# Fitting a helical minibinder to a flavodoxin family protein

The surface this binder covers centres on a long, proline-rich loop of the target, a flavodoxin family protein from Kineosporia. Beside the loop lie a strand and several helices, which offer both aromatic and charged side chains. The binder has 66 residues in three helices.

Target sequence: MRALLVYESVFGNTESVARAVAAGLGTVMHTDIHTVASAPAALPDDVGLLVVGAPVGLVTSHGRDLAHRAGLPARSGDVHMDDWLRKLRPATIPAASFGTSVHSPFPAAPTNPLGFRLHHLGMRLMRHEIFWTQDTLGPLAGRELDHARAWAEYLATEVAGSPRPAAPDVRCLTVAN

Starting binder: SELRRAFRRQLREVREIVRRNPDERDAYHEMQDLLDDWLWREAGDDDDLYERLYRVAHDVVREVFR

A model of the two together, with the target as the first chain:
Amino acid sequence: MRALLVYESVFGNTESVARAVAAGLGTVMHTDIHTVASAPAALPDDVGLLVVGAPVGLVTSHGRDLAHRAGLPARSGDVHMDDWLRKLRPATIPAASFGTSVHSPFPAAPTNPLGFRLHHLGMRLMRHEIFWTQDTLGPLAGRELDHARAWAEYLATEVAGSPRPAAPDVRCLTVAN
Amino acid sequence: SELRRAFRRQLREVREIVRRNPDERDAYHEMQDLLDDWLWREAGDDDDLYERLYRVAHDVVREVFR
């Protein structure tokens, strides 16, 4: 059983948080980390925790439109987190999300559109966390990377403490494939 | 309209959350709980409706922090 971490980052702040989250998860369970552009098209069968992260204002098409009109760089290549999530098949695994944002005044509503997508996939939502940047382009606020590591360690510990191990050798039964 | 009434209701609730929560991360989580409960309940699995209601939530937060 492993964790899969997929993130979208425009300014590097969410990437920094994602690496800290991966480090925290990795203290407890094997963890794979991908950008949304490099993420697998389907969840591997041995994924027991999905964690997704993006800047909070860039998850919805409305938020991306507002950022574009405000003159923030448009992303070329156009794979966004909500697009990737919409293409996944339903699953019932544990999932968590995180975002990055400046403090108030917030550039986007303090909502969890990643959680909305995970919920509609059938995922078991654990937690959402916000990590603060000092400004739109960064840097991260002081202790946010330490907070990200601790938050992630907590998530993986909760999953590893689950009383429901995977069925023995289900991944090794290639005949059932 | 129905969206205008929802805006006023959410605005009142968000203002109260901000007033009673001096810690900004705590206020953020309370605002998120309130707004997501409304968004998810009203939108169900209708993505277009979710996007429209998200705009209302955005306008509420902009008004509070104007």

All structures and binding outcomes here are computed, with each verdict drawn from a predicted interface and none from a measurement. Every mutant is built on the current lead, initially the starting binder, and compared with it. Mutations are always in the binder.

## Along the target's long loop

Binder Asp36, in helix 2, rests on target Thr111 and Asn112 and hydrogen-bonds to the Asn112 backbone. Will the target be bound less tightly after Asp36 to His?

Result: Yes, much less tightly in the prediction. The histidine turns to target Phe116 and His119, and the binder shifts. Trading a backbone anchor for a bulkier ring may unsettle this pose.

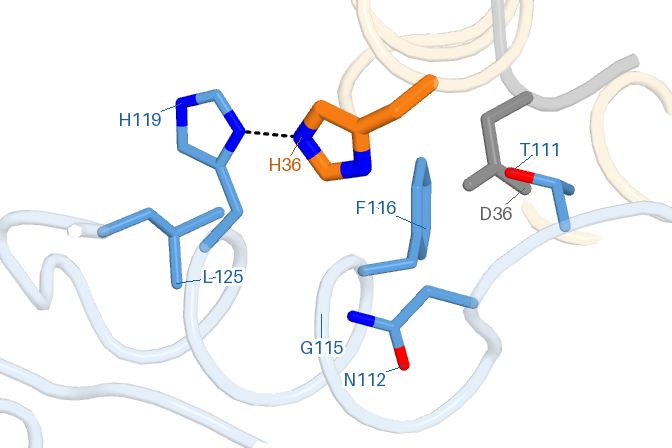
Asp36 to His near target Thr111, Asn112, Phe116 and His119, with the old side chain gray, the new one orange and the target blue. Dashes in these pictures mark polar contacts in a single prediction; the text goes by what most predictions agree on, which may be fewer bonds.

Binder Glu24 hydrogen-bonds to target His103 and Ser104, while Met31 lies against target Phe106 and Pro110. How does Glu24 to Pro with Met31 to Tyr look for binding?

Result: Poor; predicted binding deteriorates sharply. Pro24 touches only target His103, Tyr31 moves to target Pro107 and Thr111, and the pose shifts. Either mutation could be responsible.

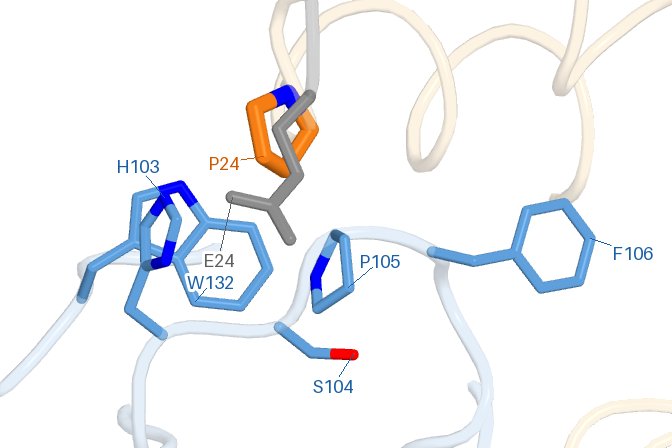
Glu24 to Pro beside target His103, Ser104 and Phe106.

Binder Tyr28 spans target Phe106, Pro110, Ile130 and Trp132, whereas Glu51 only grazes the target. Claim: a mutant with Tyr28 to Leu and Glu51 to Lys binds about as well as the current lead. True or false?

Result: False; it is predicted to bind far worse. Leu28 keeps only target Ile130 and Trp132, and Lys51 finds no lasting partner. Leucine may be too short to bridge strand and loop, though the charge reversal could also matter.

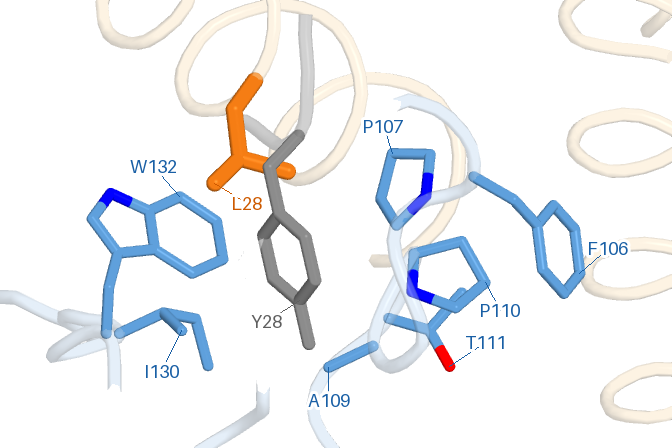
Tyr28 to Leu among target Phe106, Pro110, Ile130 and Trp132.

Binder His58, in helix 3, leans on target Leu66. Is His58 to Arg likely to strengthen binding?

Result: No, it is predicted to weaken it greatly. Arginine leaves Leu66 for a hydrogen bond to target His62. A compact ring may suit this nonpolar contact better than a long, charged chain.

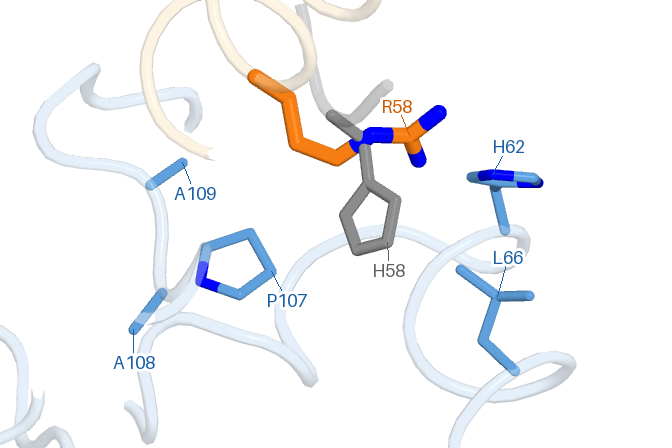
His58 to Arg near target His62 and Leu66.

Binder Glu24 still holds target His103 and Ser104 in the current lead. Would Glu24 to Pro alone bind weaker, or stronger?

Result: Weaker, most likely, though the predicted drop is smaller than with Tyr31 alongside. Proline cannot replace those side-chain hydrogen bonds, and binder Tyr28 and Met31 lose target Pro110, suggesting that the disturbance travels along the helix.

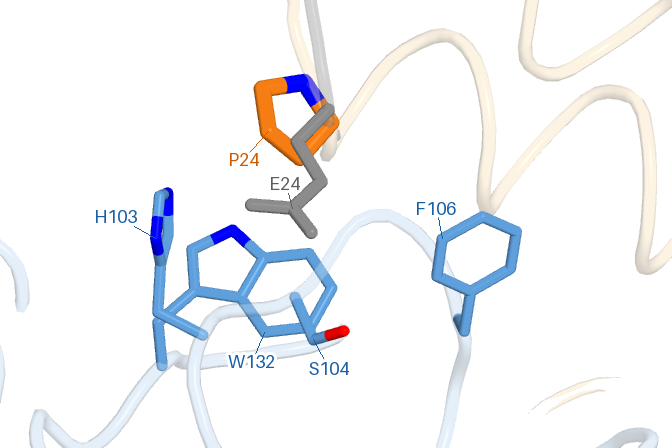
Glu24 to Pro near target His103, Ser104, Phe106 and Trp132.

Binder Val61 sits on target Ala109 and Pro110, and Asp36 still bonds to the target's Asn112 backbone. What happens to affinity when Val61 to Trp and Asp36 to His arrive together?

Result: Predicted affinity rises, and this mutant becomes the current lead. Trp61 covers target Phe106, Ala109 and Pro110 and hydrogen-bonds to the Pro107 backbone, while His36 makes little contact. In the shifted pose, binder Val14 and Val18 reach target Phe106. Since His36 alone fares badly, tryptophan probably supplies the gain, although it is not tested separately.

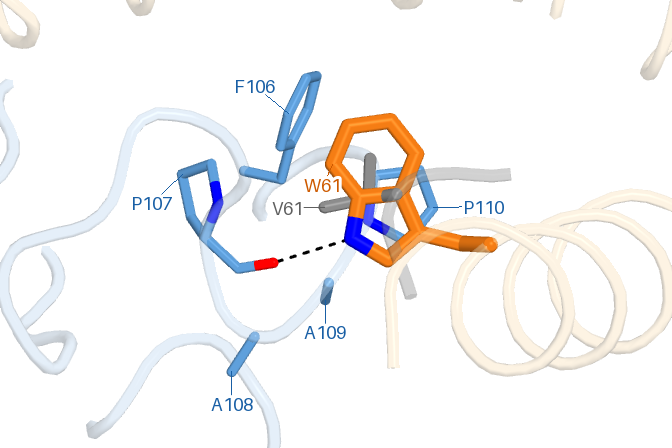
Val61 to Trp by target Phe106, Pro107, Ala109 and Pro110, with the old binder laid onto the new pose.

## Helix 2 and the flanking patches

In the new lead, binder Glu24 hydrogen-bonds to target His103, and Leu35 touches target Pro110. Will the target be bound less tightly after Glu24 to Ile and Leu35 to Ala?

Result: Yes, far less tightly by prediction, and no reliable pose emerges. Isoleucine cannot make that hydrogen bond and alanine offers less surface, but their effects cannot be separated.

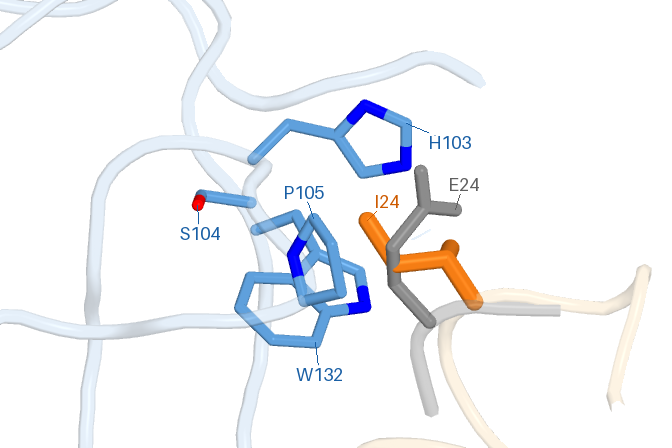
Glu24 to Ile near target His103, Ser104, Pro105 and Trp132.

Binder Arg25 forms salt bridges with target Glu129 and Glu144 and hydrogen-bonds to His147 and the Ile130 backbone. Leu35 still meets target Pro110. How does Arg25 to Gln with Leu35 to Met look?

Result: Poor; modelled binding deteriorates badly, and the binder cannot be placed with confidence. Losing a positive charge between two glutamates is a plausible cause, though methionine may contribute.

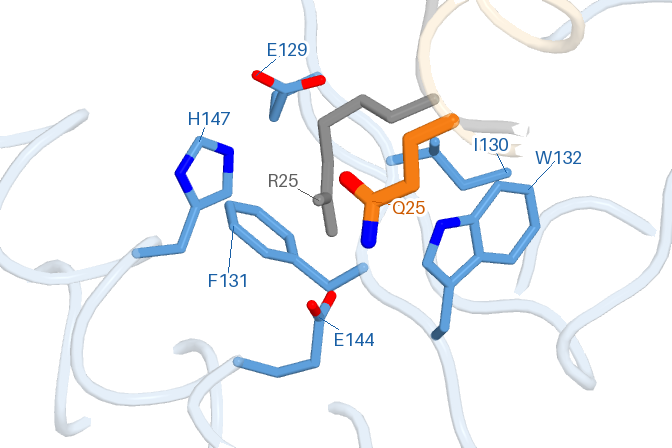
Arg25 to Gln by target Glu129, Ile130, Glu144 and His147, with the mutant laid onto the earlier pose.

Binder Arg55 touches and hydrogen-bonds to target His62. Claim: the Arg55 to Gln mutant and the current lead bind about equally. True or false?

Result: True, about equally in the prediction, so the lead keeps arginine. Glutamine still lies against His62 without the hydrogen bond, which suggests that this bond adds little.

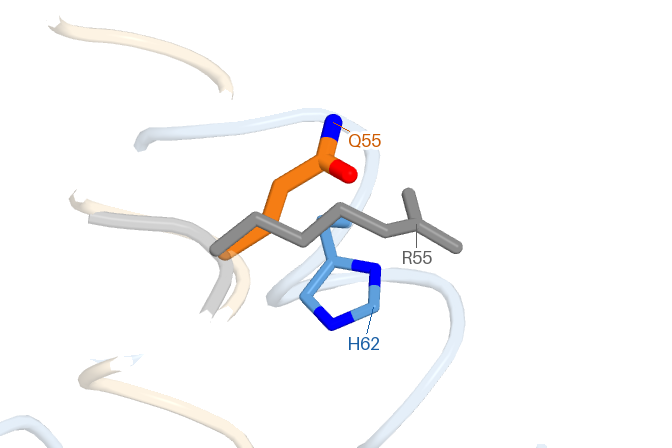
Arg55 to Gln beside target His62.

Binder Phe7, in helix 1, contacts target Pro110, and binder Arg62 brushes target Leu66, Ala70 and Ala108. Is Phe7 to Met with Arg62 to Pro likely to strengthen binding?

Result: No, a large loss is predicted. Neither new residue keeps a steady contact, and binder Tyr54 loses its hydrogen bond to the target's Thr111 backbone. Proline may distort helix 3, and the missing phenyl ring may also count.

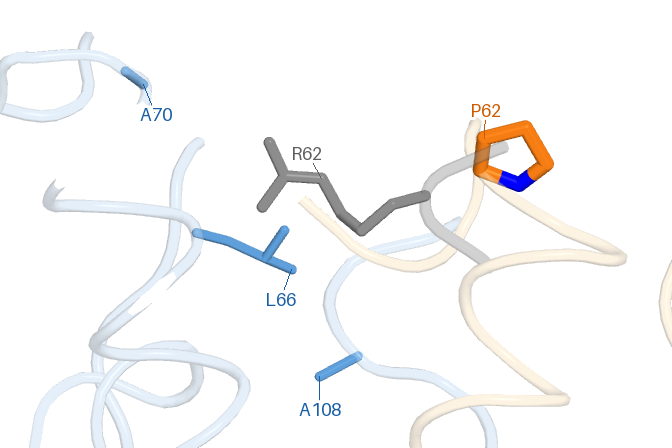
Arg62 to Pro near target Leu66, Ala70 and Ala108.

## Helix 3 and the charged patches

Binder Trp61 covers target Phe106, Ala109 and Pro110 and bonds to the Pro107 backbone. Would Trp61 to Tyr bind weaker, or stronger?

Result: Much weaker, the prediction says, with no trustworthy pose. Tyrosine can donate a hydrogen bond too, but its smaller ring and differently placed donor probably fit this loop poorly.

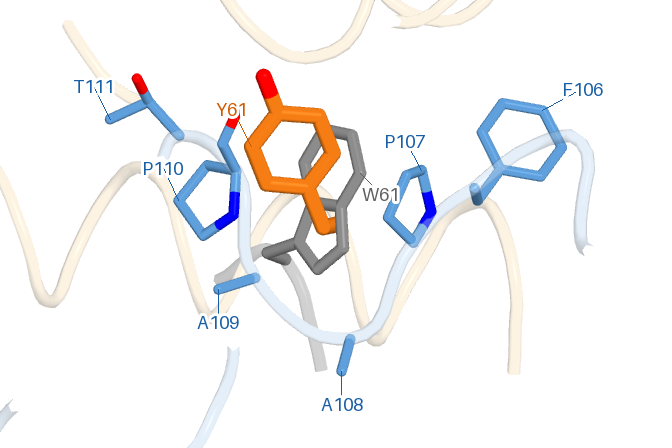
Trp61 to Tyr by target Phe106, Pro107, Ala109 and Pro110, with the mutant laid onto the earlier pose.

Binder Glu51 now forms a salt bridge with target Arg117, while sitting near the like-charged target Asp82. What happens to affinity with Glu51 to Leu?

Result: Predicted affinity falls steeply, and the model finds no convincing placement. The salt bridge seems to be worth more than relief from the nearby repulsion.

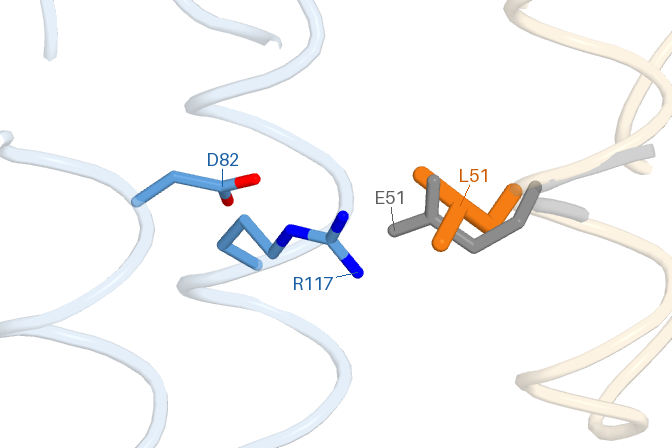
Glu51 to Leu near target Asp82 and Arg117, with the mutant laid onto the earlier pose.

Binder Arg25 pairs with target Glu129 and Glu144, close to Trp132. Will the target be bound less tightly after Arg25 to Phe?

Result: Yes, much less tightly as modelled. The ring settles against target His103 and Trp132, but aromatic packing apparently cannot repay the lost salt bridges and hydrogen bonds.

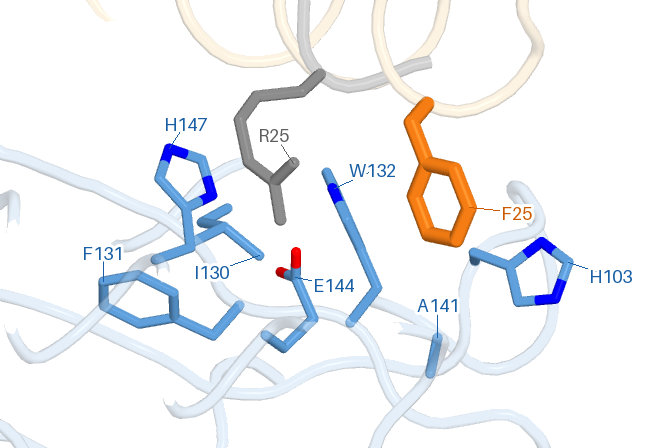
Arg25 to Phe among target His103, Trp132, Glu144 and His147.

Binder Trp61 both packs against the target loop and bonds to its Pro107 backbone. How does Trp61 to Phe look for binding?

Result: Poor; computed binding deteriorates markedly. Phenylalanine keeps target Phe106 and Pro110 but loses Ala109 and the hydrogen bond. An aromatic ring alone seems insufficient.

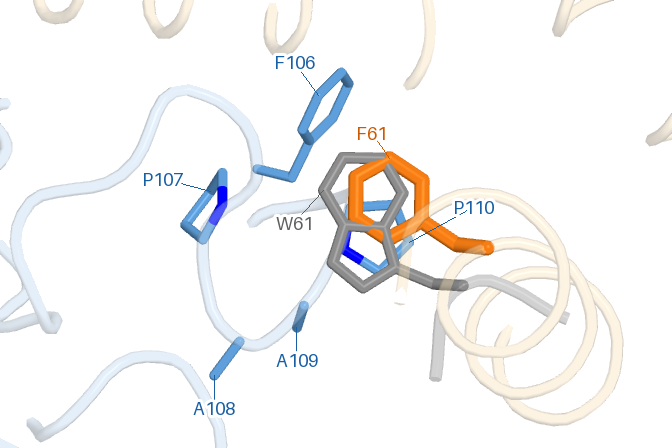
Trp61 to Phe near target Phe106, Pro107, Ala109 and Pro110.

## Around the target's loop backbone and arginines

Binder His36 only skims target Thr111 and Asn112. Claim: the His36 to Asn mutant and the current lead bind about equally. True or false?

Result: False; the mutant is predicted to bind better and becomes the current lead, with Trp61 retained. Asn36 settles against target Thr111. A smaller polar side chain may fit more easily, though this modest contact only partly explains the gain.

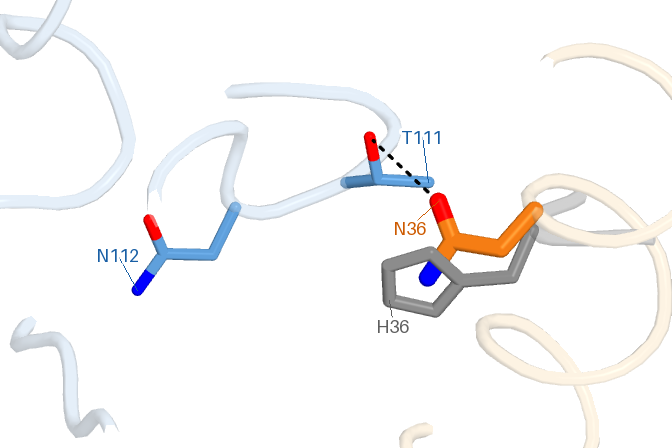
His36 to Asn beside target Thr111 and Asn112.

Binder Arg25 still bridges target Glu129 and Glu144, and Glu51 now pairs with both target Arg86 and Arg117. Is Arg25 to Asn with Glu51 to Leu likely to strengthen binding?

Result: No, it is expected to weaken it severely. Asn25 hydrogen-bonds to target Trp132, and Leu51 scarcely reaches the arginines. Both sets of salt bridges vanish, and the earlier single mutants suggest that each loss matters.

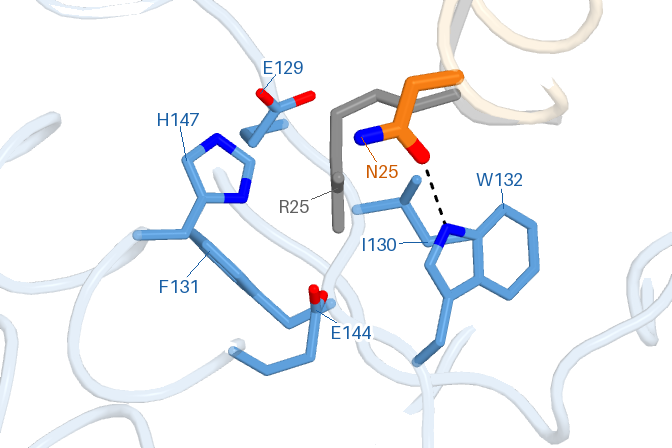
Arg25 to Asn near target Glu129, Trp132 and Glu144.

Binder Gln32 hydrogen-bonds to the backbone of target Pro110 and Asn112 and touches Thr111 and His128. Would Gln32 to Glu bind weaker, or stronger?

Result: Far weaker, according to the prediction. Glutamate bonds to target His128 but loses both backbone bonds. Although similar in shape, it lacks the amide donor that this loop probably needs.

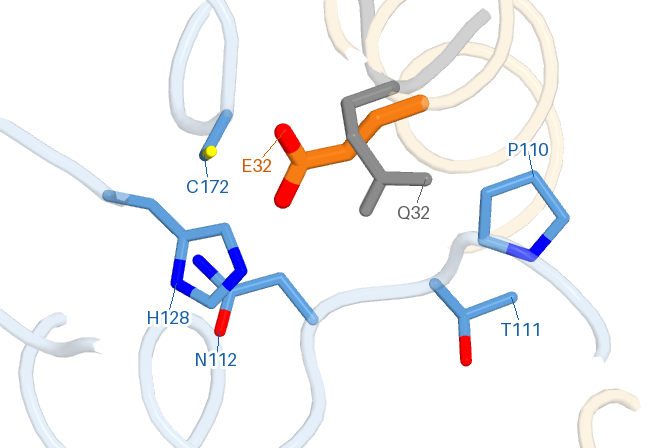
Gln32 to Glu among target Pro110, Thr111, Asn112 and His128.

Binder Trp61 still spans target Phe106, Ala109 and Pro110, with its bond to Pro107. What happens to affinity with Trp61 to Leu?

Result: Predicted affinity falls a long way. Leucine touches only target Pro110, and binder Phe7 and Val14 lose their loop contacts. It probably lacks both the breadth and the donor that tryptophan provides.

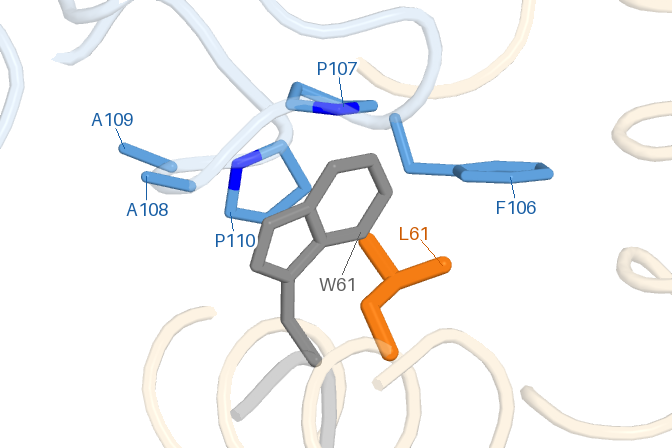
Trp61 to Leu near target Phe106, Pro107, Ala109 and Pro110.

## What this target wants

The best design differs from the start by Val61 to Trp and Asp36 to Asn, the latter by way of histidine. It is predicted to bind far better than the starting binder, with a confidently modelled interface.

Final binder: SELRRAFRRQLREVREIVRRNPDERDAYHEMQDLLNDWLWREAGDDDDLYERLYRVAHDVWREVFR

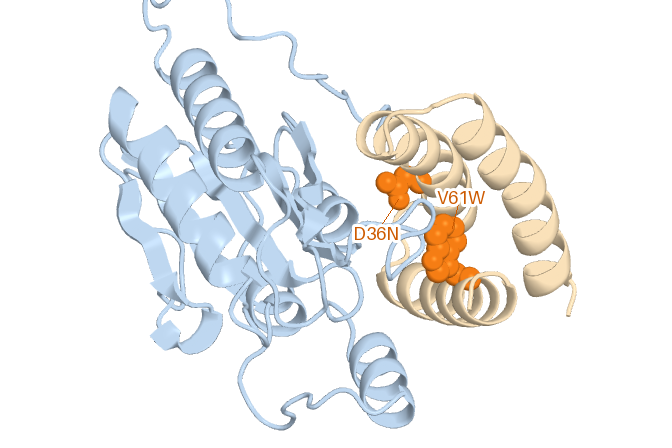
The final complex, with the target pale blue, the binder pale orange and the side chains that differ from the start as orange spheres.

The predictions favor a binder that combines broad packing on the target loop with hydrogen bonds to its backbone. Tryptophan at binder position 61 does both, and Tyr, Phe and Leu all fall well short. Gln32 supplies a neutral amide for the same loop, and Asn is preferred to His at position 36. Binder Phe7, Tyr28, Leu35, Trp40 and Tyr54 add packing, though none is tested alone.

On either side, the predictions favor complementary charge: binder Arg25 for target Glu129 and Glu144, and binder Glu51 for target Arg86 and Arg117. They also favor keeping binder Glu24 beside target His103 and binder His58 against target Leu66, while position 55 tolerates Gln. They argue against neutralizing those salt bridges, making position 32 acidic, shrinking position 61 or placing proline in the contacting helices.